Antibody variants against a bacterial four-helix bundle protein

The target is a four-helix bundle protein from bacteria, and the binder is an antibody Fv with two chains, VH and VL. The site combines a helical face of the target with a nearby loop and the start of the following helix.

Target sequence: MNQNQKSYVFTDLIVWQKAHKLTLIVYSITQSLPHEEIYSLTSQFRRSAISVPANIAEGFRRKGKFDKLKFLNYAQGSLEETRYYAILSKDLGYVDFNMLDLLSESITEVSFLLNSYSSTIAKNDYKSSSNFS

Starting design: VH: QVQLVQSGAEVKKPGSSVKVSCKASGGSINHKLASWVRQAPGQGLEYLGEVLPIVGTTNYNKKFKGRVTITADKSTSTAYMELSSLRSEDTAVYYCARLTYVYPRGKKPKDYWGQGTMVTVSS VL: DVVMTQSPLSLPVTLGQPASISCRSSQSFLNSDEASYINWFQQRPGQSPRRLIYKLSKRFSGVPDRFSGSGSGTDFTLKISRVEAEDVGVYYCMQNLKRQPTFGQGTKLEIK

Modelled complex:
Amino acid sequence: MNQNQKSYVFTDLIVWQKAHKLTLIVYSITQSLPHEEIYSLTSQFRRSAISVPANIAEGFRRKGKFDKLKFLNYAQGSLEETRYYAILSKDLGYVDFNMLDLLSESITEVSFLLNSYSSTIAKNDYKSSSNFS
Amino acid sequence: QVQLVQSGAEVKKPGSSVKVSCKASGGSINHKLASWVRQAPGQGLEYLGEVLPIVGTTNYNKKFKGRVTITADKSTSTAYMELSSLRSEDTAVYYCARLTYVYPRGKKPKDYWGQGTMVTVSS
Amino acid sequence: DVVMTQSPLSLPVTLGQPASISCRSSQSFLNSDEASYINWFQQRPGQSPRRLIYKLSKRFSGVPDRFSGSGSGTDFTLKISRVEAEDVGVYYCMQNLKRQPTFGQGTKLEIK
Repeated sequence: MNQNQKSYVFTDLIVWQKAHKLTLIVYSITQSLPHEEIYSLTSQFRRSAISVPANIAEGFRRKGKFDKLKFLNYAQGSLEETRYYAILSKDLGYVDFNMLDLLSESITEVSFLLNSYSSTIAKNDYKSSSNFS
Repeated sequence: QVQLVQSGAEVKKPGSSVKVSCKASGGSINHKLASWVRQAPGQGLEYLGEVLPIVGTTNYNKKFKGRVTITADKSTSTAYMELSSLRSEDTAVYYCARLTYVYPRGKKPKDYWGQGTMVTVSS
Repeated sequence: DVVMTQSPLSLPVTLGQPASISCRSSQSFLNSDEASYINWFQQRPGQSPRRLIYKLSKRFSGVPDRFSGSGSGTDFTLKISRVEAEDVGVYYCMQNLKRQPTFGQGTKLEIK
């Protein structure tokens, strides 16, 4: 049997692409934080940001609805942690309101896409979602 | 030290486009916003827009109604500003800057500015 | 758009004397977080602009301590405690609320 169909991968997911861009913004900010934050804000902000696309990727190949929703729930939790560190970064004076607004817009977009993707899976109607928005 | 060098002066006709480059040398500067302002002869400063070079995320002065496009190439440390549908009132010196957007406690921030590029729009 | 109005537009000063430049916004900056959007720039003759003051009152690297910024609400001030010859140039206030920065029209500082 000839199998010429292209494999569907997690990098095709719009929600993953947006989460990855959010992670890059966090790295840009944390790259310039002072040395004293390396083992505190820098490490925590990066960890929570990385976890968002990482959990999306892990859930992508899980077969059961419950497993997929579990990892997307972890992604939502990590996304809210990331929102906290964005706020903290502004309140500590490391970034201004304009950078917080940029982060908040990105986080809100990812949250919306996560909710949409999770809702589709919860209806027992999950499928590869390269074009989910 | 870090130095920003802009492309040379340009003379353009109304309705055309101009693209000004701004290359950074002498150190890493990807951690700074690449921002553009202009100054018409005898006038004050006017913001055009900016890009965050790591990600490519942009912000534009809404008064230009989409005529401004700002990009960055991280690998060459170069930012670009393109202004389309040129009018005579677009005659100005165009400045690039690399601006601080992260403010570490206990350090005074530093910005970097290019030398300016004169763009003349005349028929 | 937030309009920033400077006064005076021309400011002749004797060397060693203080100078004060006012900037008024069309929108009130009621709390300290909103005031953090206020910046001051200097442009010496024939040079590119440089930022002097950020977050209302904080000096950038290389800015002498004779420069200070203050204000609240709609009224903001840049002060130079003792003007030096190198201070000649045009000074701009700038607000950067909602990522739509606008500059005042400038104050030209000259030595009498």

Numbering runs sequentially along each chain, without an antibody numbering scheme. All structures and binding outcomes here are computational estimates, and none has been measured. Each candidate makes one substitution in the incumbent, the best design so far, and is compared with it.

Is VL N96R likely to make the binder stickier toward the target?

No, predicted binding is about the same, so the starting design stays. VL Asn96 in CDR-L3 hydrogen-bonds to target Asn98 through both backbone and side chain, whereas arginine only grazes that residue. Those bonds appear to be dispensable here.

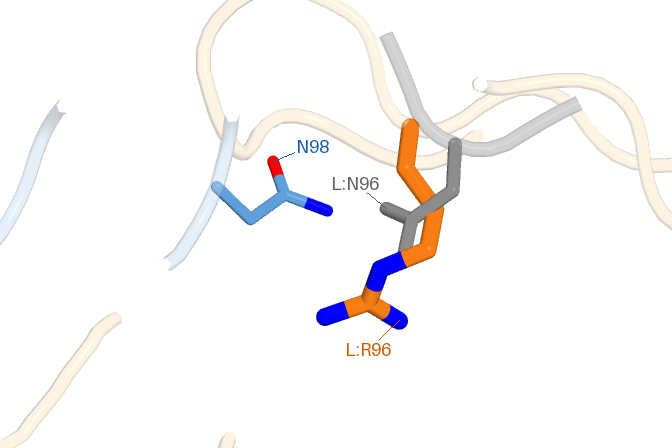
VL N96R beside target Asn98, with the old side chain in gray, the new one in orange and the target in blue. Throughout, dashed lines are the polar contacts of just the one model drawn; the text follows the consensus of the predictions, so the two can differ.

Does the VH Y103Q candidate bind more poorly than the incumbent, or not?

It is predicted to bind far more poorly and is dropped. VH Tyr103 in CDR-H3 lies against target Tyr94, and their backbones share a hydrogen bond. With glutamine, the complex cannot be modelled reliably. Glutamine has the same backbone groups, so the aromatic ring may be what holds this stretch in place.

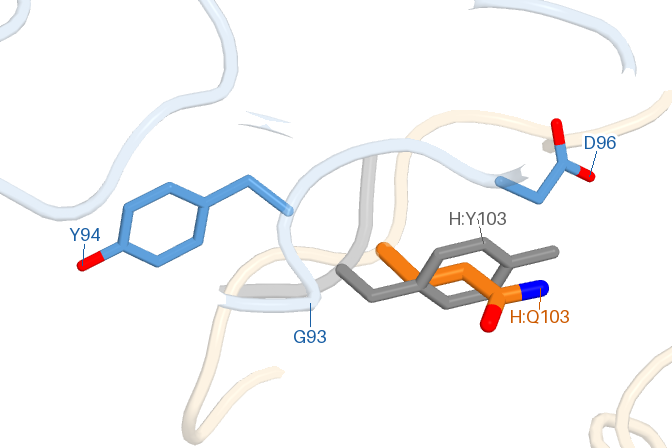
VH Y103Q with target Gly93, Tyr94 and Asp96.

Can I order VH V102T and expect to keep binding?

Yes, binding is expected to hold steady, though without a gain valine stays. At this CDR-H3 position, both side chains rest on target Ile29 and Ser32, probably because they share a small, branched shape. Elsewhere, VH Tyr103 gains contacts with target Val95 and Asp96, while VH Thr57 leaves target Leu102.

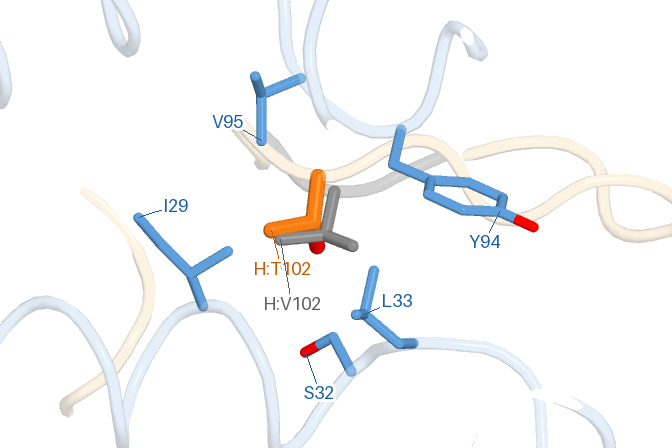
VH V102T among target Ile29, Ser32, Leu33, Tyr94 and Val95.

Is VL R99G likely to tighten the binder's hold?

No, predicted binding is far weaker, and arginine stays. VL Arg99 in CDR-L3 forms salt bridges with target Asp101 and Glu105, and meets target Asn98 through packing and a backbone hydrogen bond. The glycine candidate yields no trustworthy bound structure. Losing the positive charge beside an acidic patch is a plausible cause, and glycine may also loosen the loop.

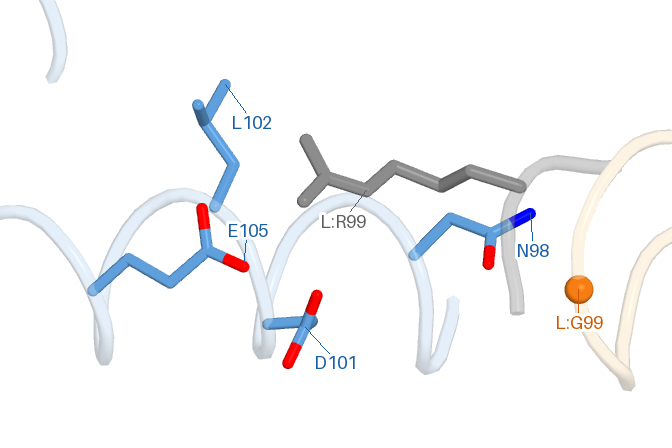
VL R99G laid onto the earlier design's pose, with target Asn98, Asp101, Leu102 and Glu105.

Does the VH K32H candidate bind more poorly than the incumbent, or not?

It is predicted to bind more strongly and becomes the incumbent. VH Lys32 in CDR-H1 has no consistent target contact, and histidine only brushes target Ser32. However, neighbouring VH His31 now packs against target Ser28 and hydrogen-bonds to it. VH Tyr101 trades its own bond to that serine for a backbone pairing with target Asp96, and VH Thr57 loses target Leu102. The benefit therefore seems indirect, arising from how the loops settle.

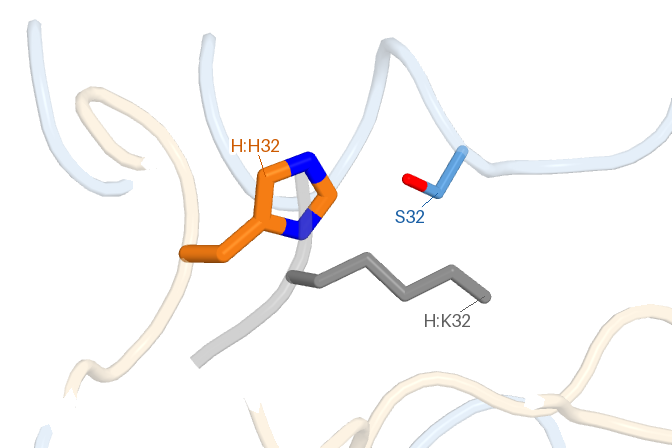
VH K32H beside target Ser32.

Can I order VH R105K without losing binding?

Yes, computed binding is comparable, and the incumbent stands. In that design, VH Arg105 in CDR-H3 forms a salt bridge with target Glu36 and both hydrogen-bonds to and leans on target Tyr94. Lysine makes only glancing contact with these two and target Pro34. Keeping the positive charge may be enough.

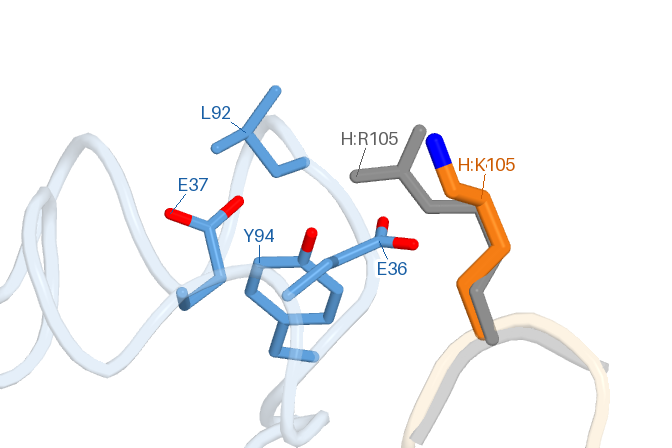
VH R105K with target Glu36, Glu37, Leu92 and Tyr94.

Is VL Y37A likely to make the binder stickier?

Yes, it is predicted to be stickier, and the substitution is carried forward. VL Tyr37 in CDR-L1 sits against target Phe97 and Asn98. Alanine makes no lasting contact, and VL Asn96 also loses a hydrogen bond to target Asn98. These losses do not explain the gain, although removing a bulky ring might relieve crowding.

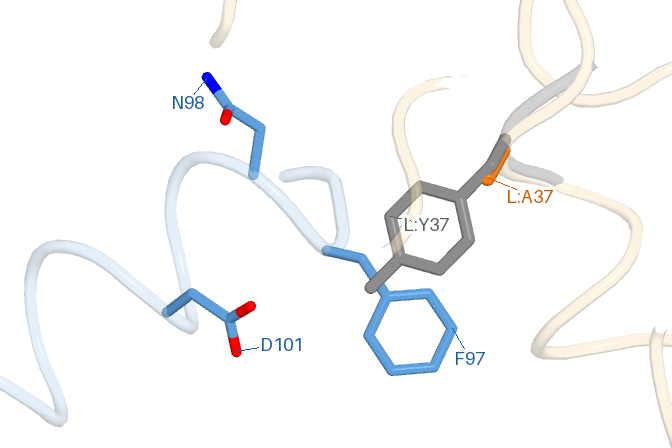
VL Y37A with target Phe97, Asn98 and Asp101.

Would the VL R99A candidate bind more poorly than the incumbent?

Yes, modelled binding is weaker, and the candidate is set aside. VL Arg99 here lies along target Asn98, Asp101 and Leu102 and pairs its charge with target Glu105. Alanine scarcely reaches the first two, and VL Asn96 loses its packing against target Asn98. New contacts from VH Glu50, VH Thr57 and VL Lys55 evidently do not compensate. Since both alanine and glycine fall short, the long, charged side chain probably matters in itself.

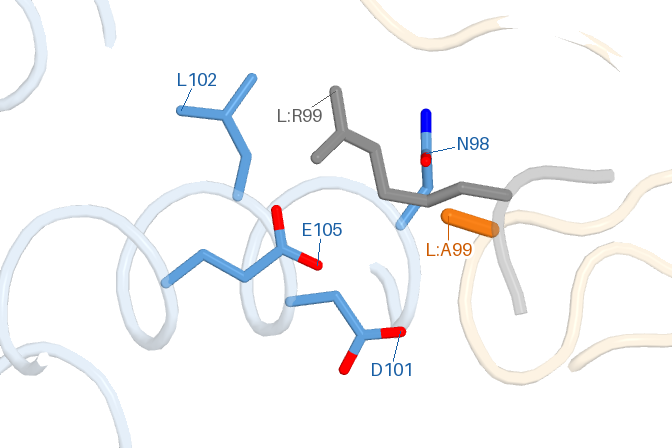
VL R99A with target Asn98, Asp101, Leu102 and Glu105.

Can I order VH V102L and expect to keep binding?

No, binding is expected to drop, so valine stays. Leucine retains the contacts with target Ile29 and Ser32 and adds target Val95, so lost contact is not the explanation. Given that threonine is tolerated, this spot may prefer a compact side chain that branches close to the backbone.

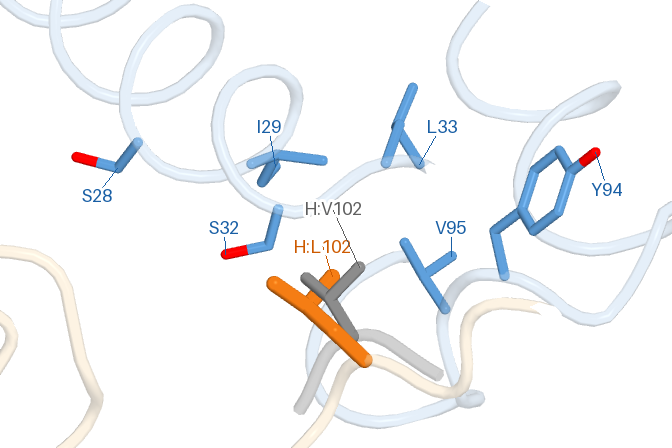
VH V102L among target residues including Ile29, Ser32 and Val95.

Is VH Y101H likely to tighten the binder's hold?

Yes, the predicted hold is tighter, and this candidate becomes the incumbent. Before the substitution, VH Tyr101 in CDR-H3 rests on target Ile29 and Met99. Histidine hydrogen-bonds to target Asp96 through both backbone and side chain, and nestles against target Asp96, Asn98 and Met99. VH Leu33 also reaches target Leu102 and VH Glu50 bonds to target Asn98, while VH Tyr103 gives up a bond to target Asp96. The smaller polar ring seems well matched to that aspartate.

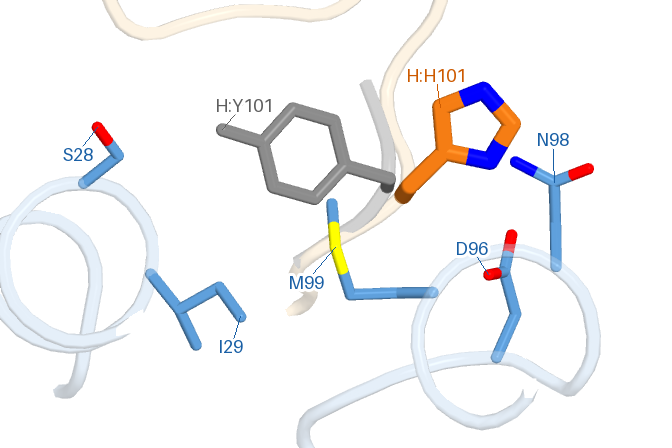
VH Y101H with target Ser28, Ile29, Asp96, Asn98 and Met99.

Does the VH H101L candidate bind more poorly than the incumbent, or not?

It is predicted to bind more poorly, so histidine stays. Leucine touches target Ser28 and Met99 but loses both hydrogen bonds to target Asp96. Contacts from VH Leu33 and Glu50 also disappear, although VH Val102, VH Arg105 and VL Asn96 gain others. This suggests that histidine's advantage over tyrosine involves its hydrogen bonding as well as any effect of size.

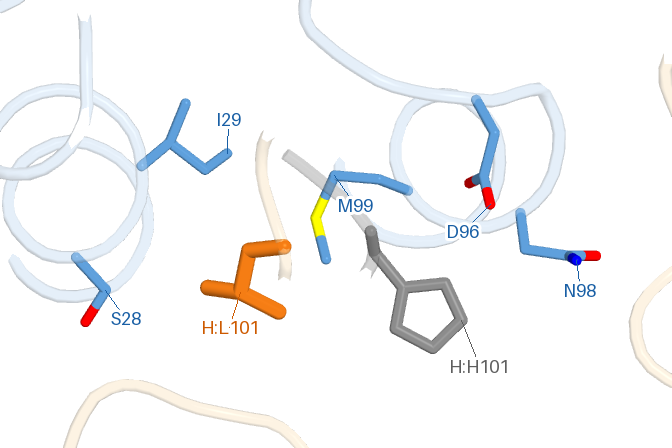
VH H101L with target Ser28, Ile29, Asp96, Asn98 and Met99.

Can I order VH L52Q without losing binding?

No, predicted binding falls sharply, and leucine stays. VH Leu52 in CDR-H2 makes a hydrophobic contact with target Ile25. Glutamine merely skims target Ser28, and the bond between VH Glu50 and target Asn98 is lost. A polar amide is probably a poor partner for this nonpolar part of the helix.

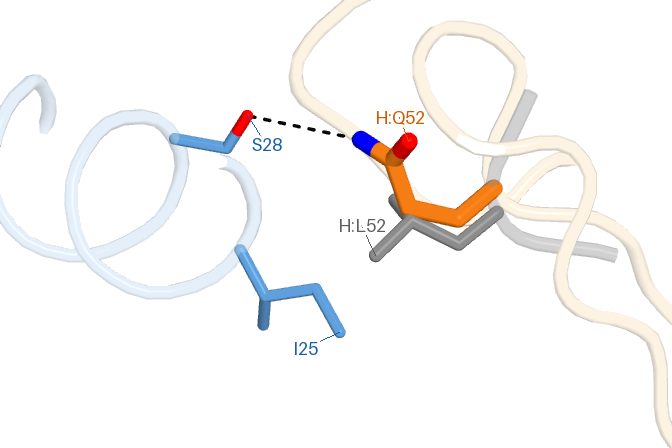
VH L52Q with target Ile25 and Ser28.

Is VH Y103F likely to make the binder stickier?

No, computed binding is about unchanged, and tyrosine stays. Phenylalanine preserves both the backbone hydrogen bond with target Tyr94 and the packing against target Asp96. Set beside the glutamine result, this suggests that the ring matters and its hydroxyl is optional.

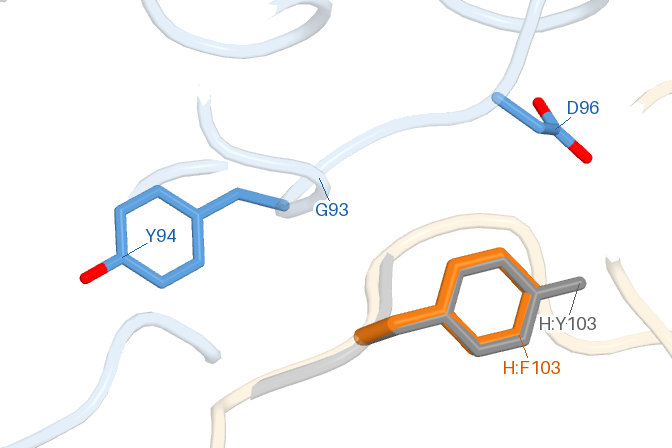
VH Y103F with target Gly93, Tyr94 and Asp96.

Would the VL K58N candidate bind more poorly than the incumbent?

No, predicted binding is comparable, and the incumbent stands. Neither lysine nor asparagine at this CDR-L2 position engages the target consistently, which fits the neutral result.

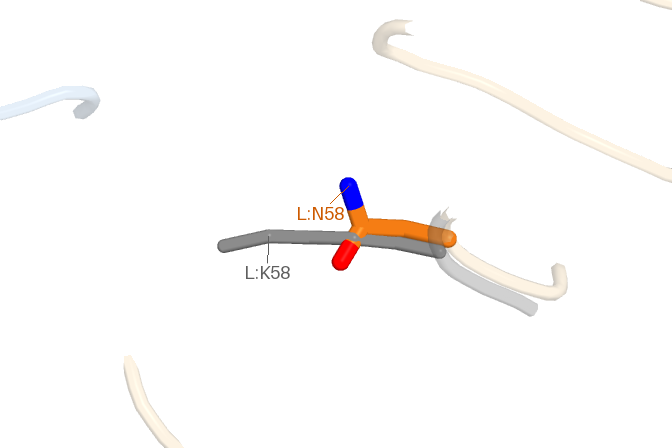
VL K58N, with no target residue near enough to draw.

Which design comes out best overall?

It carries VH K32H + VH Y101H + VL Y37A and is predicted to bind far better than the starting design, with a confidently modelled interface.

Final design: VH: QVQLVQSGAEVKKPGSSVKVSCKASGGSINHHLASWVRQAPGQGLEYLGEVLPIVGTTNYNKKFKGRVTITADKSTSTAYMELSSLRSEDTAVYYCARLTHVYPRGKKPKDYWGQGTMVTVSS VL: DVVMTQSPLSLPVTLGQPASISCRSSQSFLNSDEASAINWFQQRPGQSPRRLIYKLSKRFSGVPDRFSGSGSGTDFTLKISRVEAEDVGVYYCMQNLKRQPTFGQGTKLEIK

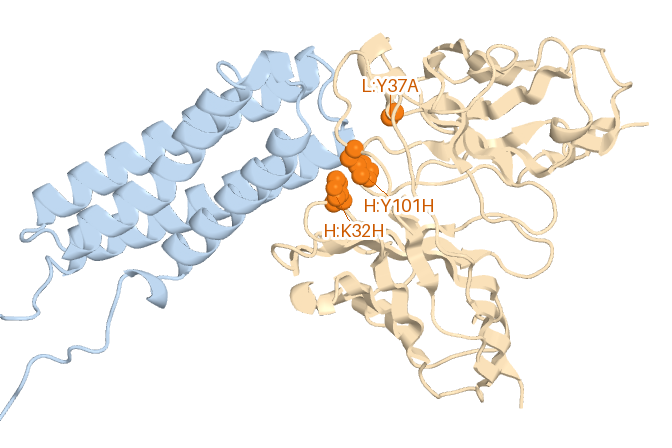
The whole final complex, with the target in pale blue, the binder in pale orange and side chains that differ from the start as orange spheres.

What does this target want from a binder?

In CDR-H3, the predictions favor histidine at VH 101 to bond with target Asp96, a compact valine or threonine at VH 102 against target Ile29 and Ser32, and an aromatic ring at VH 103, where the backbone pairs with target Tyr94. Beyond that loop, they favor hydrophobic VH Leu52 against target Ile25 and positively charged VL Arg99 beside target Asp101 and Glu105. Histidine at VH 32 and alanine at VL 37 also help, apparently indirectly, while VL 58, VL 96 and VH 105 each tolerate the one substitution tried.

The predictions argue against shortening VL Arg99, putting glutamine at VH 52 or 103, or putting leucine at VH 101 or 102. They also caution against judging by contacts alone, since an added contact can accompany weaker predicted binding and a lost one can accompany stronger.